# Designing a nanobody against a DUF2624 domain-containing protein

The target was a DUF2624 domain-containing protein from a Bacillota bacterium.

Target sequence: MMNDMYALFISTLTPETAIKLAKKYGVNFTMEEAKIIVPFIKAHKNELKKENKAKLMAEGKKVVAPETYRKIEQLINRVM

Starting nanobody, numbered sequentially along its chain: QVQLVESGGGSVQAGGSLRLSCAASGVSDNILLMGWFRQAPGKQREFVAAINVFVDFTYYADSVKGRFTITRDNAKNTMYLQMDSLKPEDTAVYYCNALNPGEGDFFSDYWGQGTQVTVSS

The two are predicted to dock like this:
């Protein structure tokens, strides 16, 4: 029925809002980290499904520093 | 899971006002966005308004800008839609929607049962 709410969330996501969201789950991203993470999420907006989790994590690992990757894992484990 | 219950619908004359409520229960702490959609008889369901749970971000369909105001009471997990200057074309069933991560997926959405709003000329 509704893809518009998801599309709205993704299109309005910014590094600032991503930082605030992650803090809810105890994960602190720097602005520099968020500026890498948010475009990655937007580029993969049609693939953000549990079936693609392993693929997305592997691709993310290639674009972020190891410490950033660990933070992403923590966030995913806490929200999923 | 999240359960959404709408209330506040009814009948009013053109130019009148109504306030809709959407109460969220269940695992509502994970909600990312809440919003309203409406469906008039014989028409497709359309977006009305949405609010981000974590920042002062609201978004409105062009047809309701300046007349409708979406707000949220974080303490009660309740979203409101203040509808002013109502027109007959606002007549529809209004549905609450919430987007949250859940149940092993990145995103899931949930719908309320709908509440009827009728605006007479």
């Amino acid at each position: 029925m509704m893809n518009d709410m998801y599309a709205l969330f993704i299109s309005t996501l910014t590094p600032e809002t991503a930082i605030k969201l992650a803090k809810k789950y105890g994960v602190n991203f720097t602005m520099e980290e968020a500026k890498i993470i948010v475009p990655f999420i937007k580029a993969h907006k049609n693939e953000l499904k549990k079936e693609n989790k392993a693929k997305l994590m592997a691709e993310g690992k290639k674009v972020v520093a190891p410490e950033t990757y660990r933070k992403i894992e923590q966030l995913i484990n806490r929200v999923m | 899971q999240v359960q959404l219950v709408e209330s506040g619908g009814g009948s009013v004359q053109a130019g009148g006002s109504l306030r809709l409520s959407c109460a969220a229960s269940g695992v509502s702490d994970n909600i990312l966005l809440m919003g309203w959609f409406r469906q008039a008889p014989g028409k497709q369901r359309e977006f009305v308004a949405a609010i981000n749970v974590f920042v002062d971000f609201t978004y409105y369909a062009d047809s309701v800008k300046g007349r409708f105001t979406i707000t949220r009471d974080n303490a009660k997990n309740t979203m409101y839609l203040q509808m002013d200057s109502l027109k007959p074309e606002d007549t529809a069933v209004y549905y609450c929607n919430a987007l949250n991560p859940g149940e092993g997926d990145f995103f899931s959405d949930y719908w309320g049962q709908g509440t009827q709003v009728t605006v007479s000329s």

None of these binders was made or tested; all structures and binding effects were predicted.

## The hydrophobic center

Carrying L32Y and L99I, the complex was predicted to be less stable than the running best, initially the starting design. In CDR1, Y32 kept leucine's contacts with target F9 and L21. In CDR3, L99 had rested against target M5, Y6 and F9, whereas I99 reached only M5. Isoleucine branches closer to the backbone and may have fitted this patch less well, though either mutation could have been responsible.

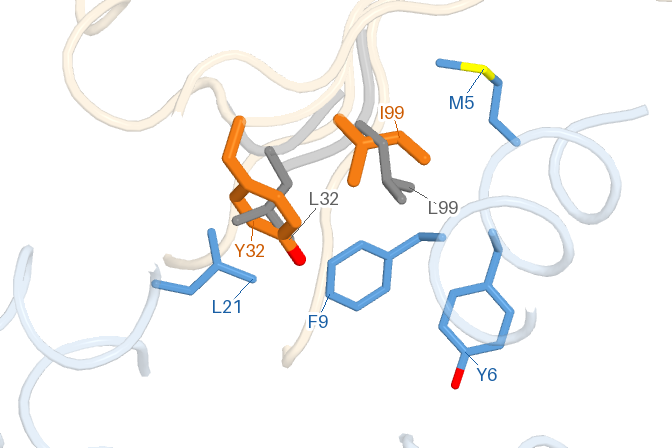
L32Y and L99I, with old side chains in gray, new ones in orange, and target M5, Y6, F9 and L21 in blue. Dashes in these pictures mark polar contacts in a single prediction; the description keeps to bonds found in a majority of the models.

With Y59F and L99K, the binder was expected to bind far worse than the running best. Binder Y59 had touched target L8, but the mutant could not be placed reliably, so its contacts were unknown. A plausible cause was the cost of burying a charged lysine among target M5, Y6 and F9.

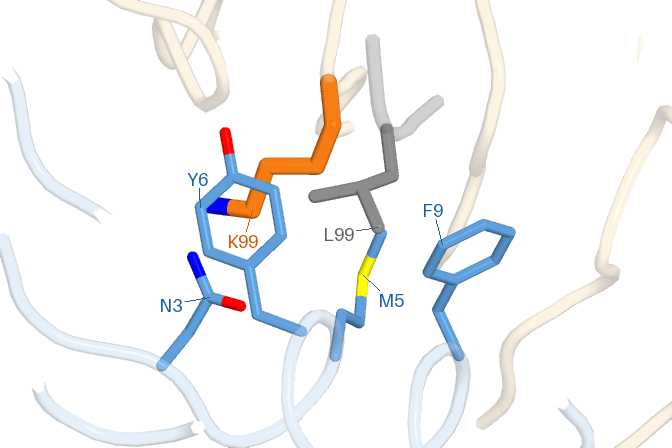
L99K, shown with target N3, M5, Y6 and F9.

The N97Y and F107Y mutant was modeled as about as good a binder as the running best. Binder Y97 stayed against target M5 and added a hydrogen bond to target N3, while binder Y107 kept target Y6 but lost F9. Gain and loss may have canceled, and neither mutation was kept.

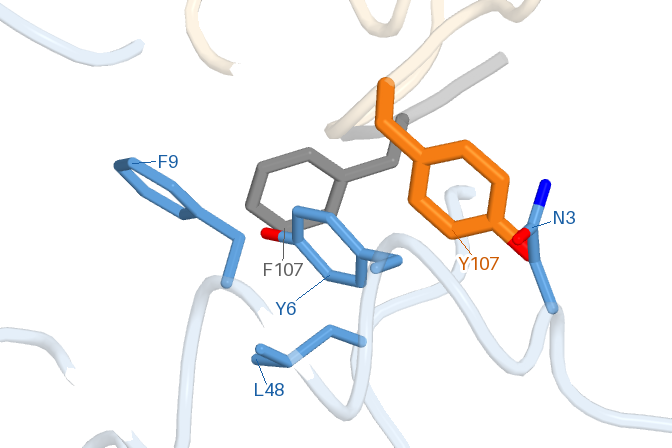
F107Y, shown with target N3, Y6, F9 and L48.

Modeling suggested that, upon F57N and F107L, the binder roughly retained its affinity. Binder position 57 had no consistent contact before or after, and L107 met target Y6 and F9 as phenylalanine had. An aromatic ring thus seemed dispensable at 107 here. The starting design remained the running best.

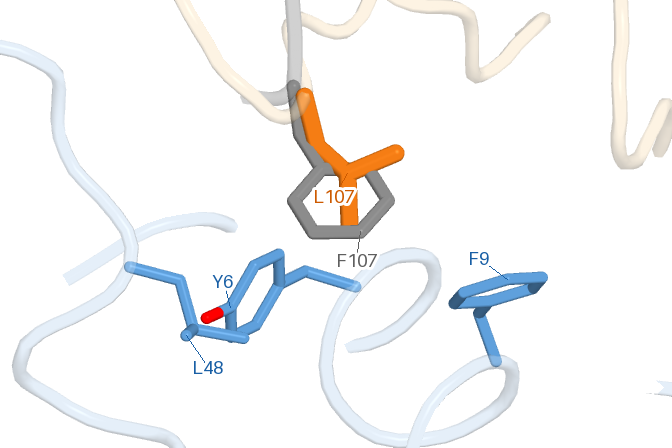
F107L with target Y6, F9 and L48.

## The loops around the target's C-terminus

P101I and F106W together were predicted to strengthen binding. Binder I101 touched target V79, as proline had. Binder W106 kept phenylalanine's contacts with target L48, K49, K53, L56 and M80, exchanging I76 for K50. The backbone of binder G104 gained a hydrogen bond to target K50, although packing was lost between binder D105 and that lysine, and between binder N97 and target M5. The larger indole may have suited this site of hydrophobic side chains and long lysine stems, but its contribution could not be separated from that of I101. This mutant became the running best.

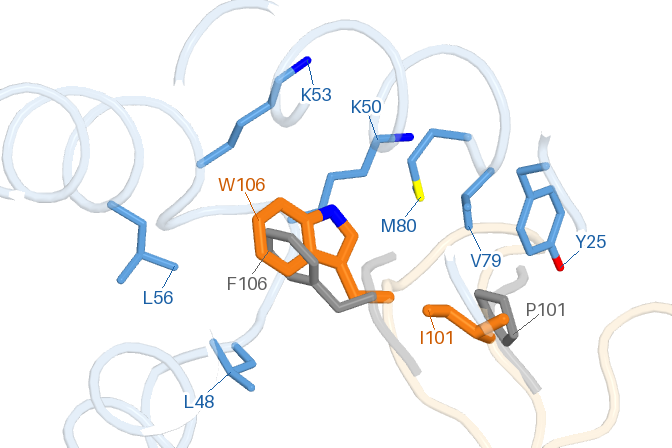
F106W and P101I among target Y25, L48, K50, K53, L56, V79 and M80.

With N30R and L33A added, the modeled complex appeared more stable than the running best. Binder N30 had formed a hydrogen bond with target Y25; R30 lay against target Y25 and V79 and hydrogen-bonded to the V79 backbone. Binder L33 had contacted target M5, L8 and F9, whereas A33 only grazed M5 and F9.

Nearby, binder D56 gained a salt bridge to target K20, binder F54 shifted from target K24 to K20, and the backbone hydrogen bond of binder D29 moved from target K24 to Y25. Arginine's reach, the room left by alanine, or both may have let the loops settle differently. Both mutations were carried into the new running best.

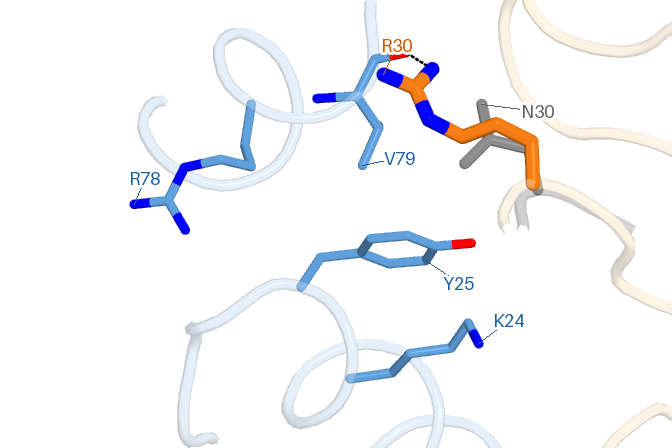
N30R with target K24, Y25, R78 and V79.

## CDR2 and the tip of CDR3

Carrying F54L and G104N, the binder was predicted to bind far worse than the running best. Binder L54 kept target L21 but traded K20 for K24, and the salt bridge from binder D56 disappeared. Binder N104 only brushed target K50, to which glycine's backbone had been hydrogen-bonded. Disturbance of either loop could have accounted for the loss.

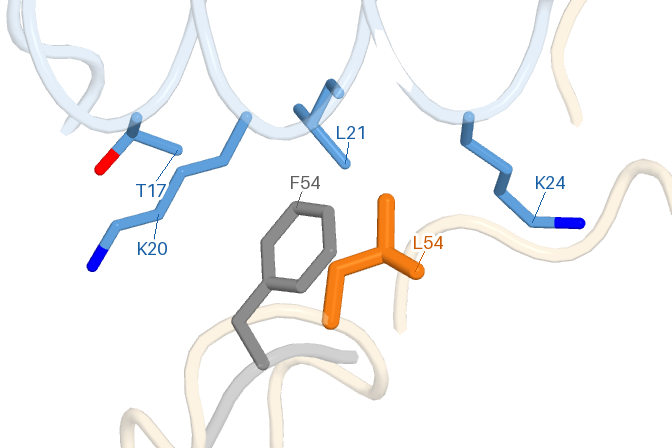
F54L with target T17, K20, L21 and K24.

The T58G and G104E mutant was computed to be a worse binder than the running best. Binder position 58 made no lasting contact in either form. Despite its complementary charge, binder E104 scarcely reached target K50, and both the backbone hydrogen bond and binder D56's salt bridge were lost. Glycine at 104 may have allowed a loop shape that larger residues disfavored.

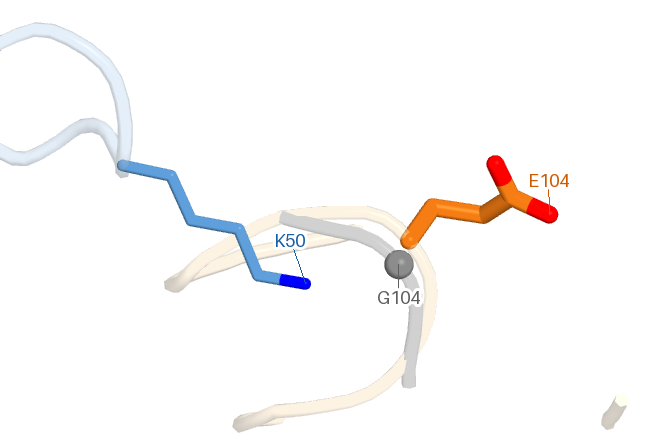
G104E, shown with target K50.

Modeling suggested that, upon G104M and D105W, the binder lost much of its affinity. Binder M104 leaned on target K50 without glycine's hydrogen bond. In the running best, D105 lay against target K49 and K50 and bonded to the K50 backbone. W105 instead met target K53, I76 and M80, while binder W106 lost target K53 and L56. The new tryptophan may have partly displaced its neighbor.

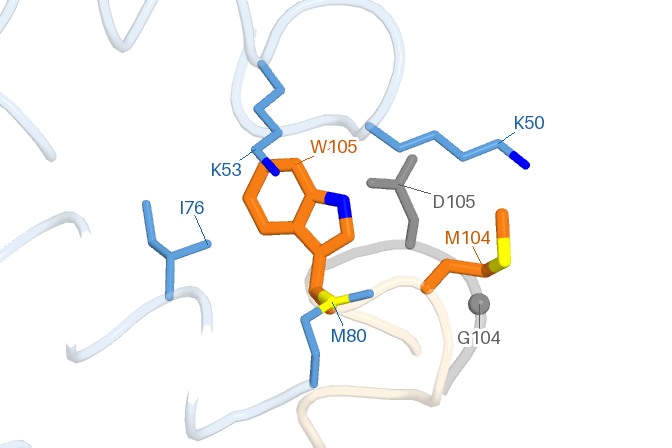
D105W and G104M with target K50, K53, I76 and M80, the old binder overlaid on the new pose.

N52I and F54V were expected to leave binding about unchanged. Binder N52 had skimmed target T17, whereas I52 settled against target F9. Binder V54 preserved the contacts with target K20 and L21. The salt bridge from binder D56 was lost, so it was either dispensable or offset by new hydrophobic contact. The pair was not adopted.

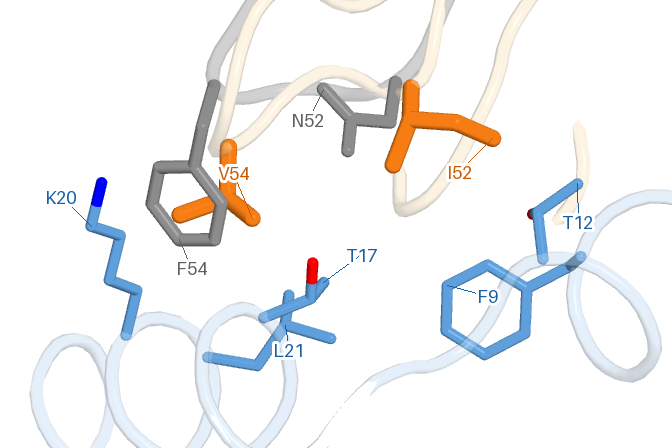
F54V and N52I among target F9, T12, T17, K20 and L21.

Carrying F54V and E103R, the predicted complex appeared far less stable than the running best. This time binder V54 met target L21 and K24, leaving K20. Binder E103 had had no regular partner, and R103 hardly touched target M80. Binder D29 lost its bond to target Y25, binder R30 its packing against target V79, and binder D56 its salt bridge. Since F54V had been tolerated alongside N52I, the charge reversal was the likelier cause.

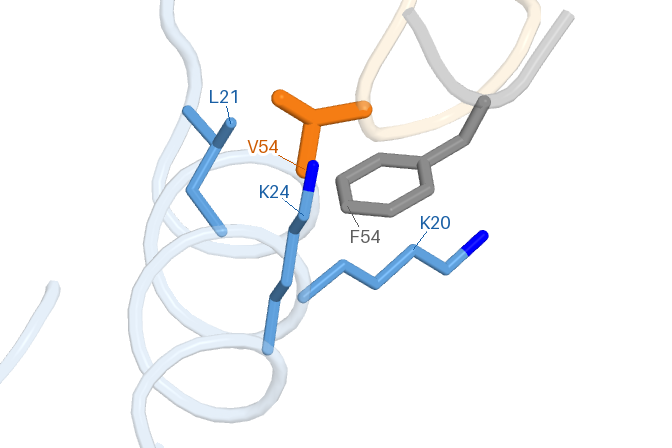
F54V with target K20, L21 and K24, the old binder superimposed on the new pose.

With F107Y and D109A, the binder was modeled to bind worse than the running best. Binder F107 now sat against target Y6 and L48, and tyrosine kept only Y6. Binder A109 gave up aspartate's faint contact with target M5. Binder G104 lost its hydrogen bond to target K50, and new bonds from binder E103 and W106 to the target backbone apparently did not compensate.

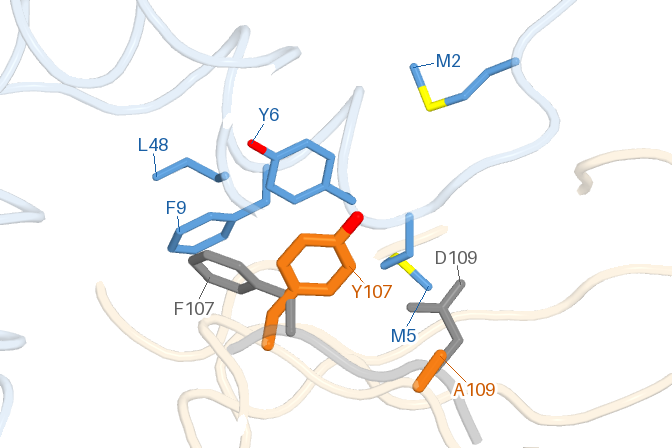
F107Y and D109A with target M2, M5, Y6, F9 and L48.

The N52I and E103R mutant was predicted to be a worse binder than the running best. Binder I52 again reached target F9, binder R103 only skirted target V79 and M80, and binder D56 lost its salt bridge. N52I and F54V had been tolerated together, yet each fared worse with E103R. This implicated the arginine, although its sparse contacts did not explain why.

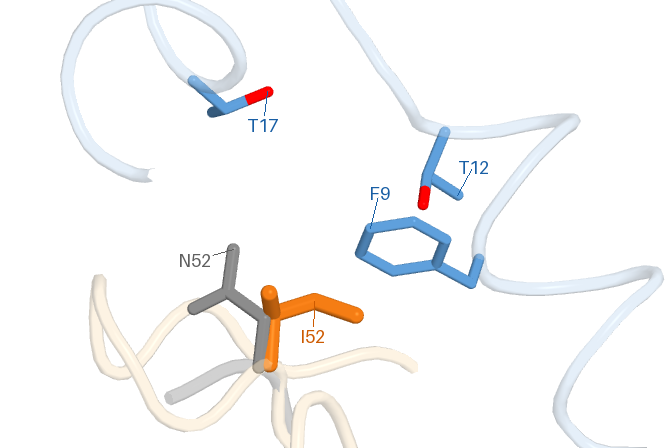
N52I with target F9, T12 and T14.

Upon E103R and G104E, modeling indicated a large loss of affinity. Binder R103 again made only glancing contact with target V79 and M80. Binder E104 formed a salt bridge with target K50 in place of glycine's backbone hydrogen bond, and binder D105 lost target K49. An attractive charge pair was thus no guarantee of a better design.

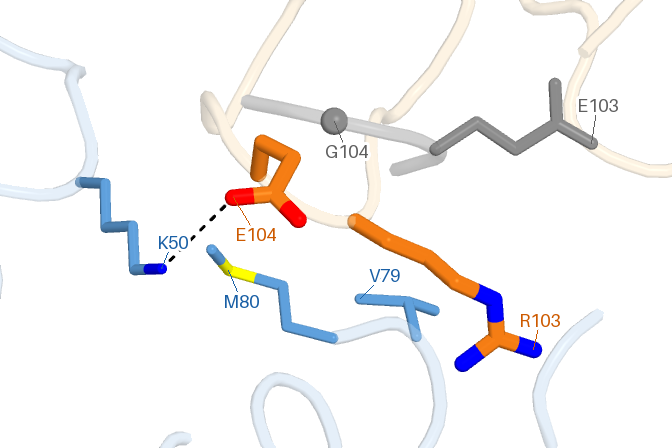
G104E and E103R with target K50, V79 and M80.

## Along the target helix from T17 to Y25

R30W and N97V were expected to weaken binding greatly. Binder W30 kept target Y25 but lost arginine's packing and hydrogen bond with target V79, while binder V97 touched target M5 as asparagine had. Binder D29's bond to target Y25 and binder D56's salt bridge also vanished. A rigid ring may have been unable to link Y25 and V79 as the flexible arginine did.

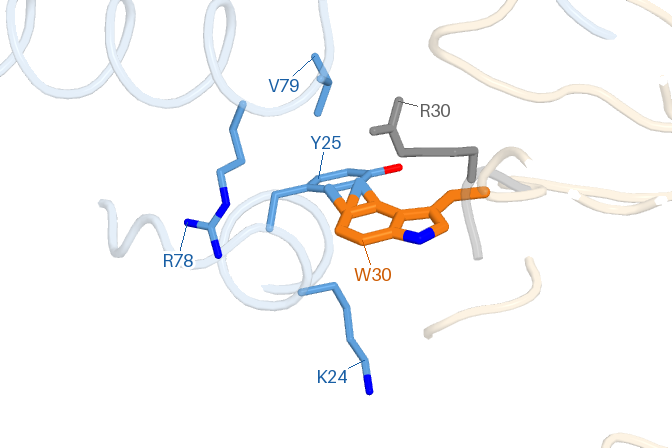
R30W with target K24, Y25, R78 and V79.

Carrying F54W and L99I, the computed complex appeared far less stable than the running best. Binder W54 held target L21 but moved from K20 to K24, and binder I99 kept target M5 and Y6 but lost F9. The polar links from binder D29 and D56 were lost too. In both mutants containing it, I99 fell short of target F9, suggesting that leucine's shape mattered.

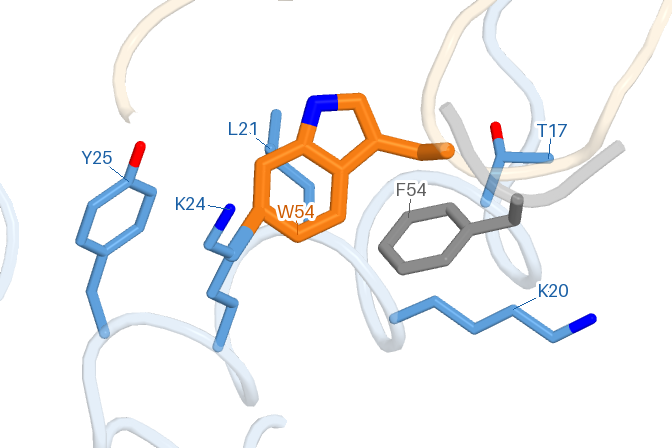
F54W with target T17, K20, L21, K24 and Y25.

With F57L and G104N, the binder was predicted to bind worse than the running best. Binder L57 lost phenylalanine's marginal contact with target T12, and binder N104 only grazed target K50 and M80, without the backbone hydrogen bond. Binder D105 lost its packing against target K50 and approached target E51, where like charges may have repelled. Binder D56's salt bridge was again absent.

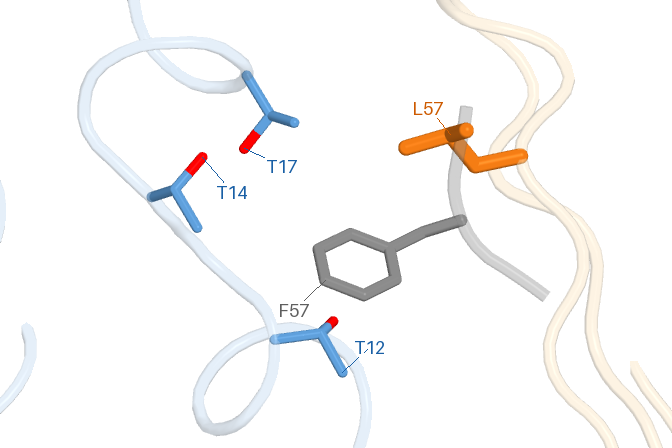
F57L with target T12, T14 and T17.

The D56E and I101L mutant was modeled as a far worse binder than the running best. Binder E56 kept aspartate's charge but not its salt bridge to target K20. In the running best, I101 touched target Y25, V79 and M80, whereas L101 missed M80. Both mutations were conservative, which suggested that side-chain length or branching mattered at one or both sites.

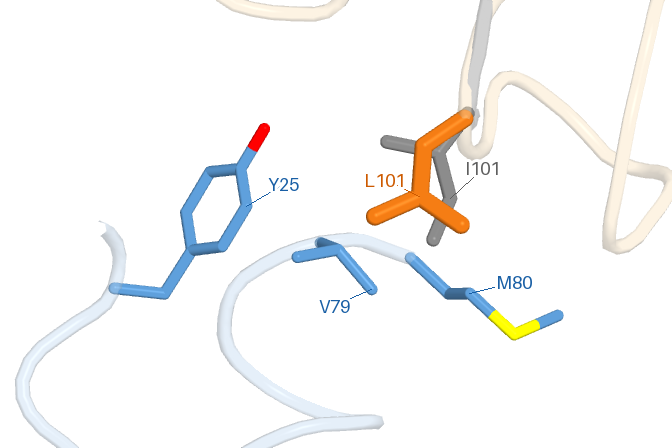
I101L with target Y25, V79 and M80.

## The whole interface

The best design overall carried N30R, L33A, P101I and F106W, and was predicted to bind far better than the starting nanobody, with a confidently modeled interface.

Final sequence: QVQLVESGGGSVQAGGSLRLSCAASGVSDRILAMGWFRQAPGKQREFVAAINVFVDFTYYADSVKGRFTITRDNAKNTMYLQMDSLKPEDTAVYYCNALNIGEGDWFSDYWGQGTQVTVSS

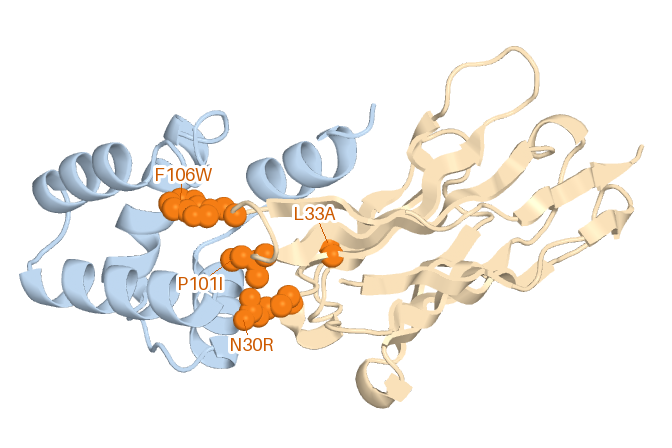
The final complex, with the target in pale blue, the binder in pale orange, and the side chains changed from the start as orange spheres.

The predictions favored a hydrophobic center over target M5, Y6, L8 and F9, supplied by binder L32, F37, F47, A50, Y59, L99 and F107. Beside it, they favored a large aromatic residue at binder 106, facing target L48, K53, L56 and M80, together with isoleucine at binder 101, facing target Y25, V79 and M80. In CDR1 they favored a long hydrogen-bond donor, R30, together with a small residue, A33. Each gain belonged to a pair of mutations.

At the edges, the preferred binder kept G104 and D105 hydrogen-bonded to target K50, a hydrophobic residue at 54 against target K20 and L21, and D56 paired with target K20, although one mutant lost that salt bridge at no evident cost.

The predictions disfavored replacing binder G104 or L99, placing arginine at 103 or tryptophan at 30, 54 or 105, and combining D56E with I101L or F107Y with D109A. Because mutations always came in pairs, the firmest warnings were those that recurred with different partners: keep leucine at 99, keep glycine at 104, and avoid arginine at 103.